Nanobody recognition of a Thiomicrorhabdus isomerase

Target, 5-carboxymethyl-2-hydroxymuconate Delta-isomerase from Thiomicrorhabdus: MPHIILEYSQDTIPDNVVKTMVSSAYDAVKSTGLFDEANLKVRAHPVTHYQLGLLDCGFIHVMCRIHSGKTDEQKRLLTQTVLKNLEGLFKGSVVITVEVVDMDKSTYAKALVSGES

Starting nanobody: QVQLQESGGGSVQAGGSLRLSCVASGSIDGVFLIDWYRQAPGKQRELVAGIFVNGQTQYGDFVKGRFTISRDNAKNTVYLQMDSLKPEDTAVYYCAAGKFLRGGGTERYWGHGTQVTVSS

The predicted pose of the binder on its target:
């Protein structure tokens, strides 16, 4: 149920670091203790067409889609922890932003589809 | 701009150990990642290990705990400790650096490589 989605500037963030970006965000979310680890879903999408007001910079934007009901303090812990872990990977011109988006629990659906068992 | 010098390669029997060193020099401001890659004859270059500016590490799937990357910031040196070596680890090992450029984007710099040979 937490869906952690990274969008990043493909032409500035080299492909060989993306797996580590995903694991860094995963570890950040896990370390907050706010979620059952088995429910974490973290992924990254390259963005090829973009424009930023800040020139000569790449970006990483993280959307933390979580069930509603966390407090503002818990949400700040989540965003600040994810931000800290990701910014620690880089030494250069990249803007990193993290937000929380509440999902309505009553309209969320999930299933594990398995083979024959 | 970024110069990378590998050392520590050589020949060793299967099950043995080697430690590779990569010394970075030149315009190293903005370097955020130093990696090791390897290339065997007729194969593609593949990631072995990497270390980020914050000390976080990454490893190729084939490593399976046999190799450890570390860094000495005072010497601008990255080490690759290779244990439990197998003949399939025989390759040229390259140090590489990822650097953010002032105008945006990144560039990768490569060393000349050091040969590792593991005999059965």
């Amino acid at each position: 149920m937490p869906h952690i989605i990274l969008e990043y500037s493909q032409d500035t963030i080299p492909d060989n670091v993306v797996k580590t970006m995903v694991s860094s965000a995963y570890d950040a979310v896990k370390s907050t203790g706010l979620f059952d680890e088995a429910n974490l879903k973290v992924r990254a999408h390259p963005v090829t067409h973009y424009q930023l007001g800040l020139l000569d910079c790449g970006f990483i934007h993280v959307m933390c889609r979580i069930h509603s009901g966390k407090t503002d303090e818990q949400k700040r812990l989540l965003t600040q922890t994810v931000l800290k872990n990701l910014e620690g990977l880089f030494k250069g011109s990249v803007v990193i932003t993290v937000e929380v988006v509440d999902m309505d629990k009553s309209t969320y659906a999930k299933a594990l589809v398995s083979g024959e068992s | 701009q970024v110069q990378l010098q590998e050392s520590g390669g050589g020949s060793v029997q299967a099950g043995g150990s080697l430690r590779l060193s990569c010394v970075a020099s030149g315009s190293i401001d903005g370097v955020f990642l130093i990696d090791w890659y390897r290339q065997a004859p007729g194969k593609q270059r593949e990631l072995v290990a990497g270390i980020f500016v914050n000390g976080q590490t990454q490893y190729g799937d084939f490593v399976k705990g046999r190799f450890t990357i570390s860094r000495d910031n005072a010497k601008n040196t990255v080490y690759l400790q290779m244990d439990s070596l197998k003949p399939e680890d025989t390759a040229v090992y390259y140090c590489a650096a990822g650097k953010f450029l002032r105008g945006g984007g990144t560039e990768r710099y490569w060393g000349h490589g050091t040969q590792v040979t593991v005999s059965s």

The site spans two target helices, one bearing N16, V17 and T20 and the other G88 and L89, together with neighboring loops that include P14, F90 and K91. The nanobody meets it with all three CDRs and some framework. Numbering is sequential along each chain, and residues belong to the binder unless assigned to the target. All structures and effects on binding are computed, and none has been tested by experiment.

1. Q58→F/G105→F replaces a CDR2 glutamine hydrogen-bonded to target T20 and a CDR3 glycine that grazes target D11 and T12. When the pair is modeled, the complex is greatly destabilized, and the starting design remains the current lead. No reliable pose emerges. Phenylalanine cannot supply the glutamine's hydrogen bond, but added bulk at either position could also be responsible.

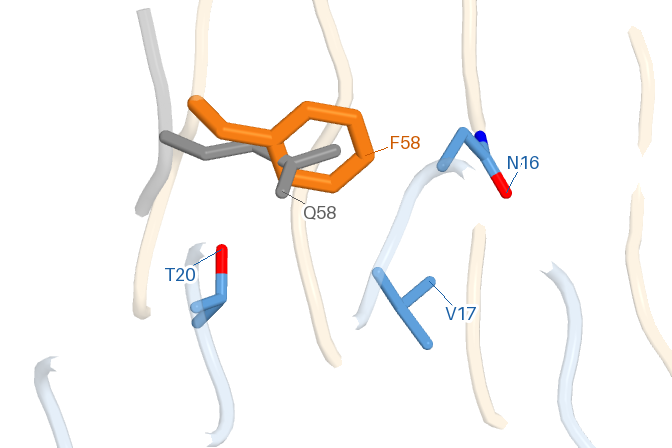
Q58→F beside target N16, V17 and T20, with the old side chain gray, the new one orange and target residues blue. Only one of the repeated predictions is pictured each time, with dashes for its possible hydrogen bonds; the text counts only contacts that most of the models share.

2. L33→Y/D35→V changes a CDR1 leucine lightly touching target N16 and V17 and an aspartate hydrogen-bonded to that N16. The mutations make predicted binding weaker and are dropped. The model finds no convincing placement. Valine offers the target amide no polar partner, and tyrosine may fit poorly.

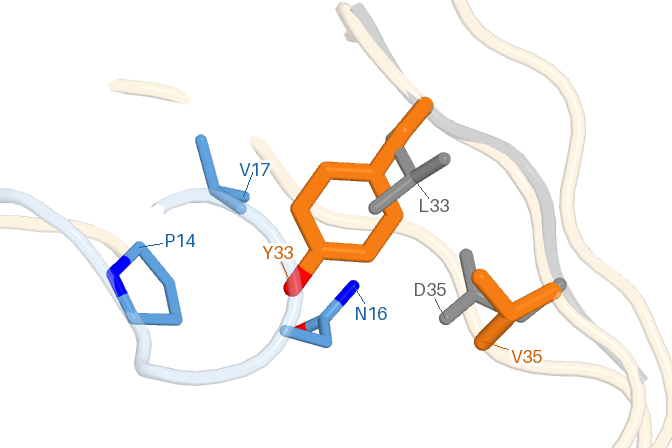
L33→Y/D35→V with target P14, N16 and V17.

3. G30→N/G98→L adds side chains at a CDR1 position that brushes target K91 and a CDR3 position with no steady contact. Given these, the binder is predicted to bind much better, and this design becomes the current lead. L98 packs against target P14, while N30 only skims target K91 and G92. The D29 backbone gains a hydrogen bond to target K91, and T106 gains one to the target T12 backbone. F32 leaves target P14, and D35 and Y37 lose their bonds to target N16. New nonpolar packing and reseated loops may outweigh these losses, though neither mutation can be credited alone.

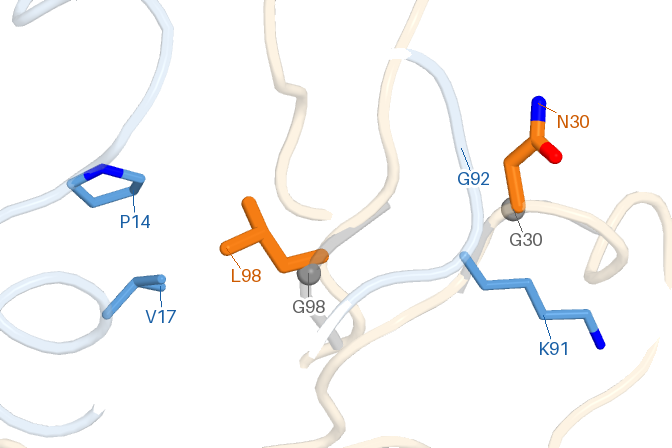
G30→N/G98→L with target P14, V17, K91 and G92.

4. N30→R lengthens the residue skimming target K91 and G92. In the model, the stability of the complex is essentially unaffected, so N30 stays. The arginine hydrogen-bonds to target S93, and T106 packs on target T12. A bond at the edge of the site may barely repay the cost of ordering and desolvating a long side chain.

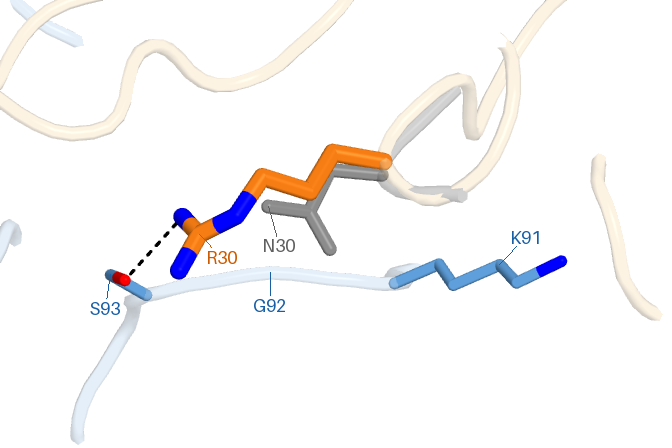
N30→R with target K91, G92 and S93.

5. L33→V shortens the leucine that grazes target N16 and V17. This makes predicted binding weaker, and leucine is kept. Valine retains a faint touch on target V17, D35 regains its bond to target N16, and T106 packs on target T12. These contacts do not explain the decline; leucine's particular shape may help support CDR1.

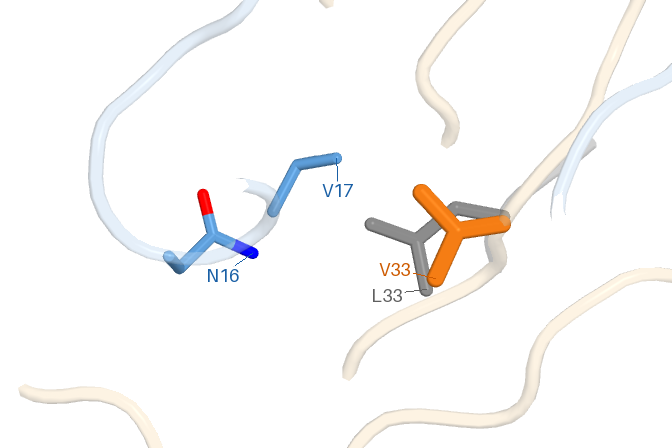
L33→V with target N16 and V17.

6. Q56→R/G103→R/G105→K adds three positive charges. Q56 packs on target T20 and L89 and hydrogen-bonds to target S23, while G103 lies loosely against target D56 and C57, and G105 against target T12. So modified, the binder is predicted to bind better, and it becomes the current lead. R56 keeps the glutamine's contacts, adds packing on target S23 and S24 and a hydrogen bond to the latter, and forms a salt bridge with target D27. R103 packs on target D56, K105 pairs with target D11, and N54 gains a backbone-to-backbone bond with target G88. Complementing these acidic residues probably helps, although each mutation's share is unknown.

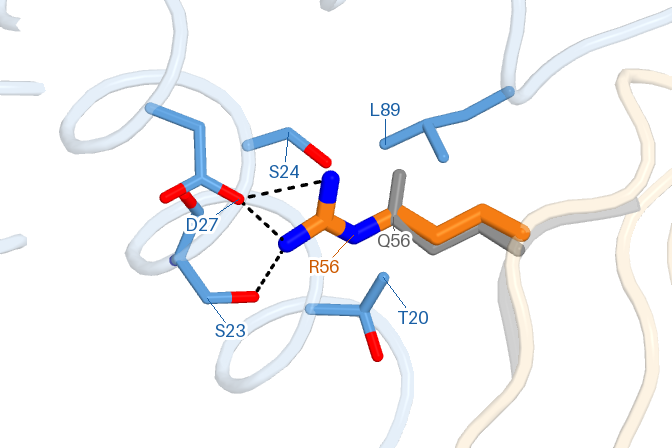
Q56→R with target T20, S23, S24, D27 and L89.

7. D29→L/F32→L/F52→V alters the residue whose backbone bonds to target K91 and two aromatic rings. F32 rests on target V17, F90 and K91, and F52 on target V17, T20 and L89. Modeling shows a greatly destabilized complex, and the mutations are discarded. The pose is uncertain. Smaller side chains plausibly leave the nonpolar patch around target V17 underfilled.

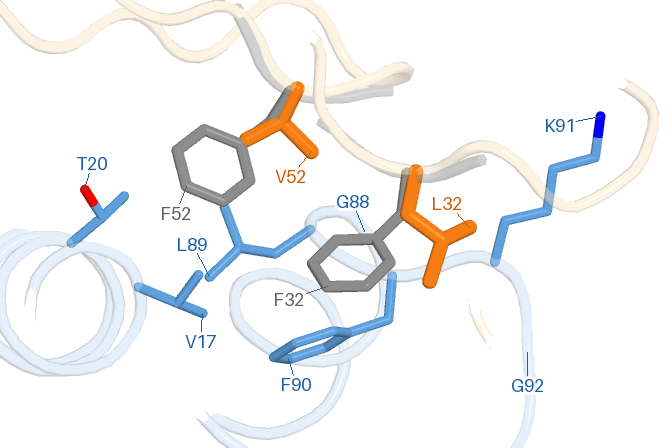
F32→L/F52→V overlaid on the earlier design's pose, with target V17, T20, L89, F90 and K91.

8. G104→Y/R108→D replaces a glycine that brushes target T12, D56 to G58 and S93, and an arginine hydrogen-bonded to target N16. The pair weakens predicted binding and is not kept. Y104 packs on target D56 and C57, but D108 has no steady partner. Y37 bonds to target N16 and T106 packs on target P14, while F100 loses target S93 and the K105 salt bridge disappears. The charge reversal or a rearranged CDR3 may cost more than the new contacts provide.

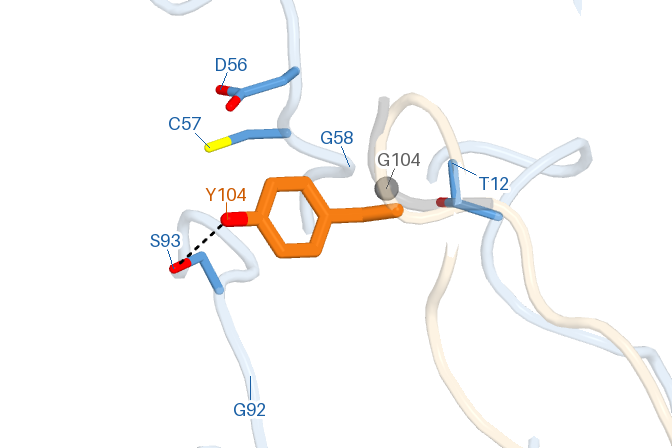
G104→Y with target T12, D56, C57, G58, G92 and S93.

9. F52→R/R56→Y/T106→S changes the ring on target V17, T20 and L89, the arginine paired with target D27, and the threonine bonded to the target T12 backbone. With these mutations the binder is expected to bind far worse, so the current lead stands. No dependable pose is found. Placing a charge on a nonpolar patch while removing one from a salt bridge is a plausible cause.

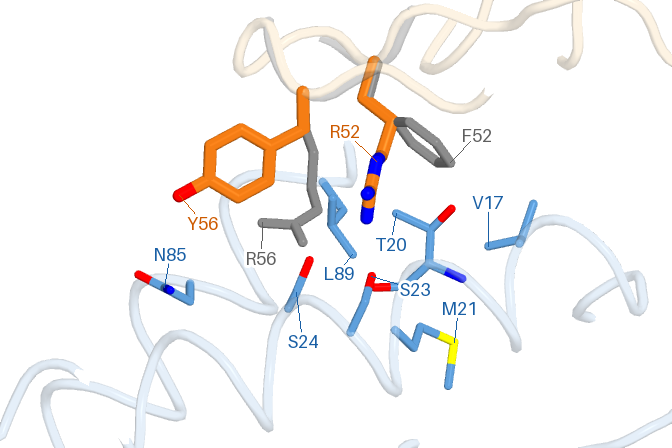
F52→R/R56→Y overlaid on the earlier design's pose, with target V17, T20, S23, S24 and L89.

10. I28→T/D35→E changes an isoleucine with no lasting contact and an aspartate that now only grazes target N16. The modeled complex is stabilized, making this design the current lead. E35 hydrogen-bonds to target N16, and T28 lightly touches target K91. Q58 adds bonds to the side chain and backbone of target N16, and T106 packs on target P14. Glutamate's extra methylene may provide the needed reach, though T28 could contribute too.

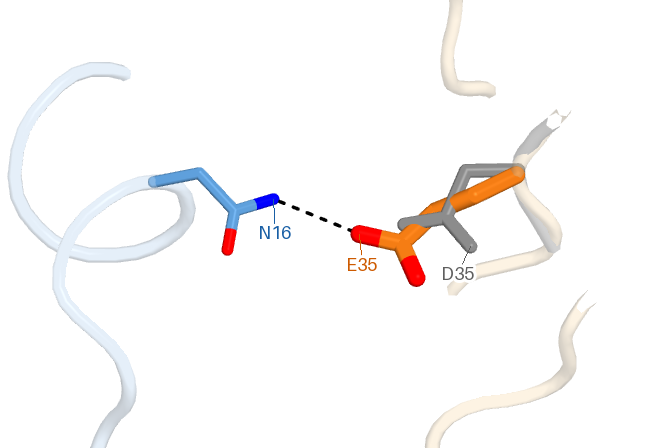
D35→E with target N16.

11. F52→L/R56→L/R103→K replaces the ring on target V17, T20 and L89, the arginine engaging target S23 and D27, and the arginine resting on target D56. These make predicted binding much weaker and are set aside. The binder cannot be placed with confidence. Leucine lacks both phenylalanine's broad face and arginine's polar tip, so either CDR2 change could matter.

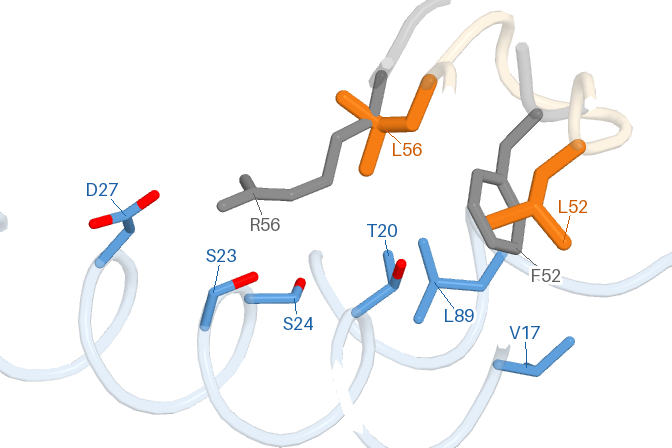
F52→L/R56→L with target V17, T20, S23, S24, D27 and L89.

12. L33→D/L98→R/F100→M alters the leucine near target N16 and V17, the leucine on target P14, and a ring lying across target F90, G92, S93 and V94. A binder carrying all three is predicted to bind far worse, and none is retained. Its position is unresolved. Two charges in nonpolar surroundings may be costly, and flexible methionine may substitute poorly for a flat ring.

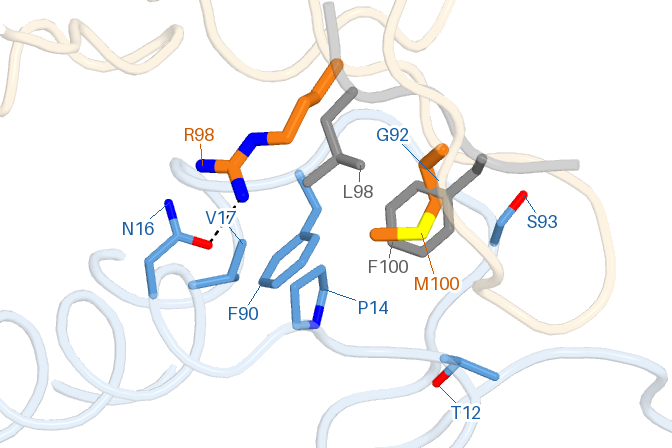
L98→R/F100→M with target T12, P14, V17, F90, G92 and S93.

13. L33→Y/T106→R enlarges the leucine near target N16 and V17 and the threonine that bonds to the target T12 backbone and packs on target P14. When this is modeled, the complex is strongly destabilized, leaving the current lead unchanged. Y33 packs on target V17, while R106 bonds to the target D11 backbone and packs on target T12 and P14. R56 trades its target S23 backbone bond for one to target S24, and F100 reaches target T12. However, K105 loses its salt bridge and R108 its bond to target N16. The larger residues may displace CDR3 from a better fit.

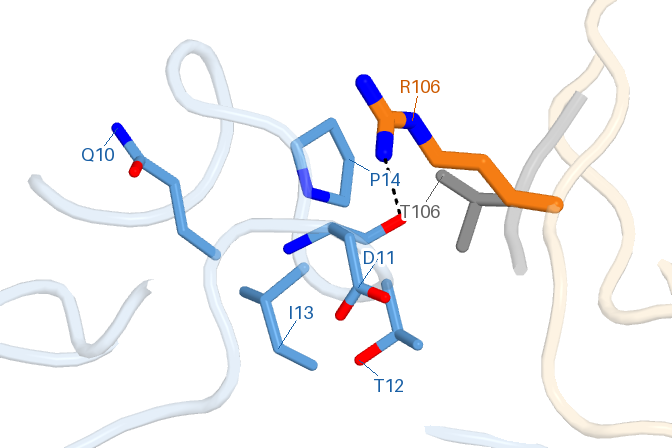
T106→R with target Q10, D11, T12, I13 and P14.

14. F32→V/F52→W/R108→I changes both rings contacting target V17 and the arginine bonded to target N16. The combination makes predicted binding much weaker and is abandoned. No credible pose results. Valine may leave a gap, tryptophan may crowd the helices, and isoleucine has no side-chain hydrogen bond to offer.

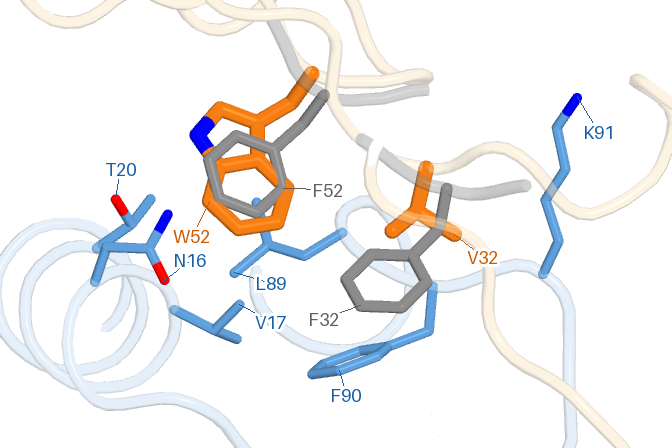
F32→V/F52→W with target N16, V17, T20, L89, F90 and K91.

15. T28→D/R103→V replaces the threonine grazing target K91 and the arginine on target D56. The binder is expected to bind about as well as before, so the current lead stays. D28 still only grazes target K91, and V103 skims target D56 and C57. L47 gains packing on target N16, while D29 and V53 lose contacts with target K91. Arginine appears dispensable at 103, unless the changes offset each other.

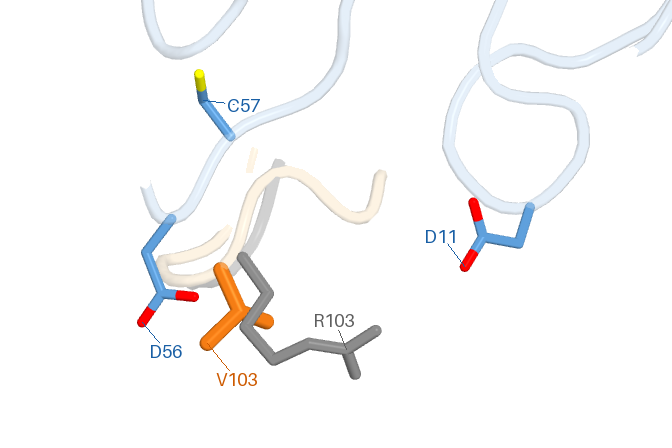
R103→V with target D11, D56 and C57.

16. F32→V/N54→T shrinks the ring on target V17, F90 and K91 and replaces an asparagine that bonds to the target G88 backbone and packs on target G88 and L89. The computed complex is greatly destabilized, and both original residues stay. The pose is again unreliable. Lost ring packing may be responsible, or branched threonine may fit the helix end poorly.

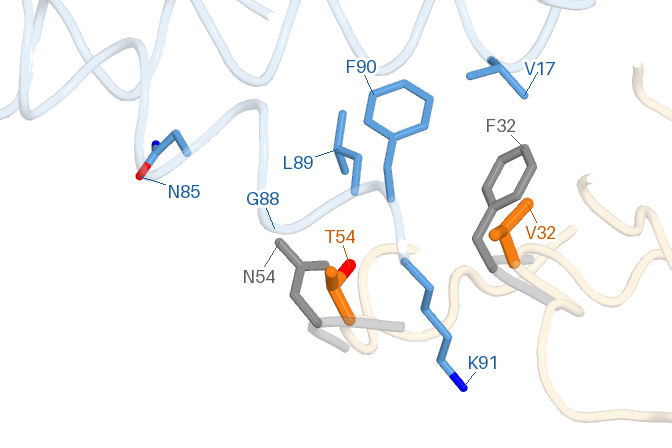
F32→V/N54→T with target V17, N85, G88, L89, F90 and K91.

17. Q58→N/F100→Y shortens the glutamine bonded to target N16 and T20 and adds a hydroxyl to the ring on target F90, G92, S93 and V94. This weakens predicted binding and is not adopted. N58 bonds only to target T20, and Y100 packs only on target F90 and G92. Asparagine seems too short to bridge both partners, and the hydroxyl may shift the ring.

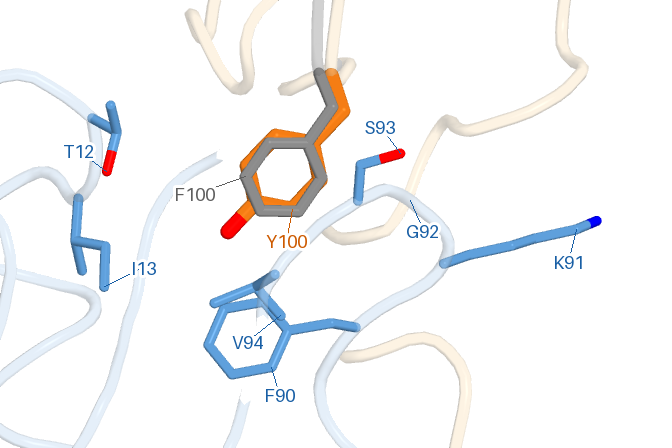
F100→Y with target T12, I13 and F90 through V94.

18. L101→G removes a CDR3 side chain that only brushes target S93. Without it, the binder is predicted to bind better, and this design becomes the current lead. G101 makes no steady contact, but T106 gains a backbone-to-backbone bond with target T12. L98 packing on target P14 and the K105 salt bridge are both lost. Glycine's conformational freedom may let the loop settle more favorably.

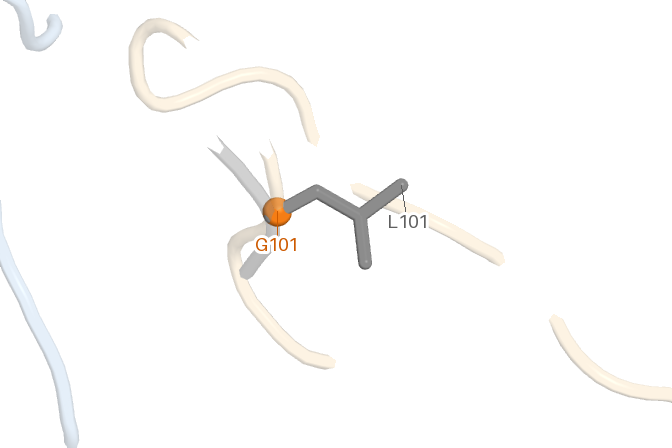
L101→G, with no target residue near enough to be drawn.

Design 18 is the best overall, with a confidently modeled interface and predicted binding far better than the start. It carries I28→T/G30→N/D35→E/Q56→R/G98→L/L101→G/G103→R/G105→K.

Final nanobody: QVQLQESGGGSVQAGGSLRLSCVASGSTDNVFLIEWYRQAPGKQRELVAGIFVNGRTQYGDFVKGRFTISRDNAKNTVYLQMDSLKPEDTAVYYCAALKFGRRGKTERYWGHGTQVTVSS

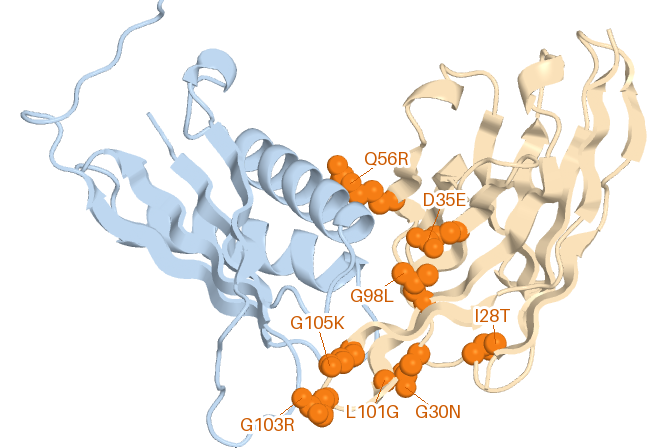
The whole final complex, with the target pale blue, the binder pale orange and side chains that differ from the start as orange spheres.

The predictions favor a nonpolar center bordered by polar groups of suitable length. F32, F52, V53 and F100 cover the target surface formed by V17, T20 and L89 through V94. Around them, E35, Q58 and R108 hydrogen-bond to target N16, N54 meets the target G88 backbone, and R56 reaches along the helix to target S23 and D27. In CDR3, the models favor compact T106 against target T12 and P14, and glycine at 101. Positions 28, 30 and 103 appear more tolerant, and the final design does without the salt bridge at 105.

The predictions argue against replacing the three phenylalanines, putting charges on the nonpolar center, or removing the long polar side chains at 56, 58 and 108, although that evidence comes from combined mutations. They also favor keeping L33 despite its slight contact, since every design that replaces it fares worse.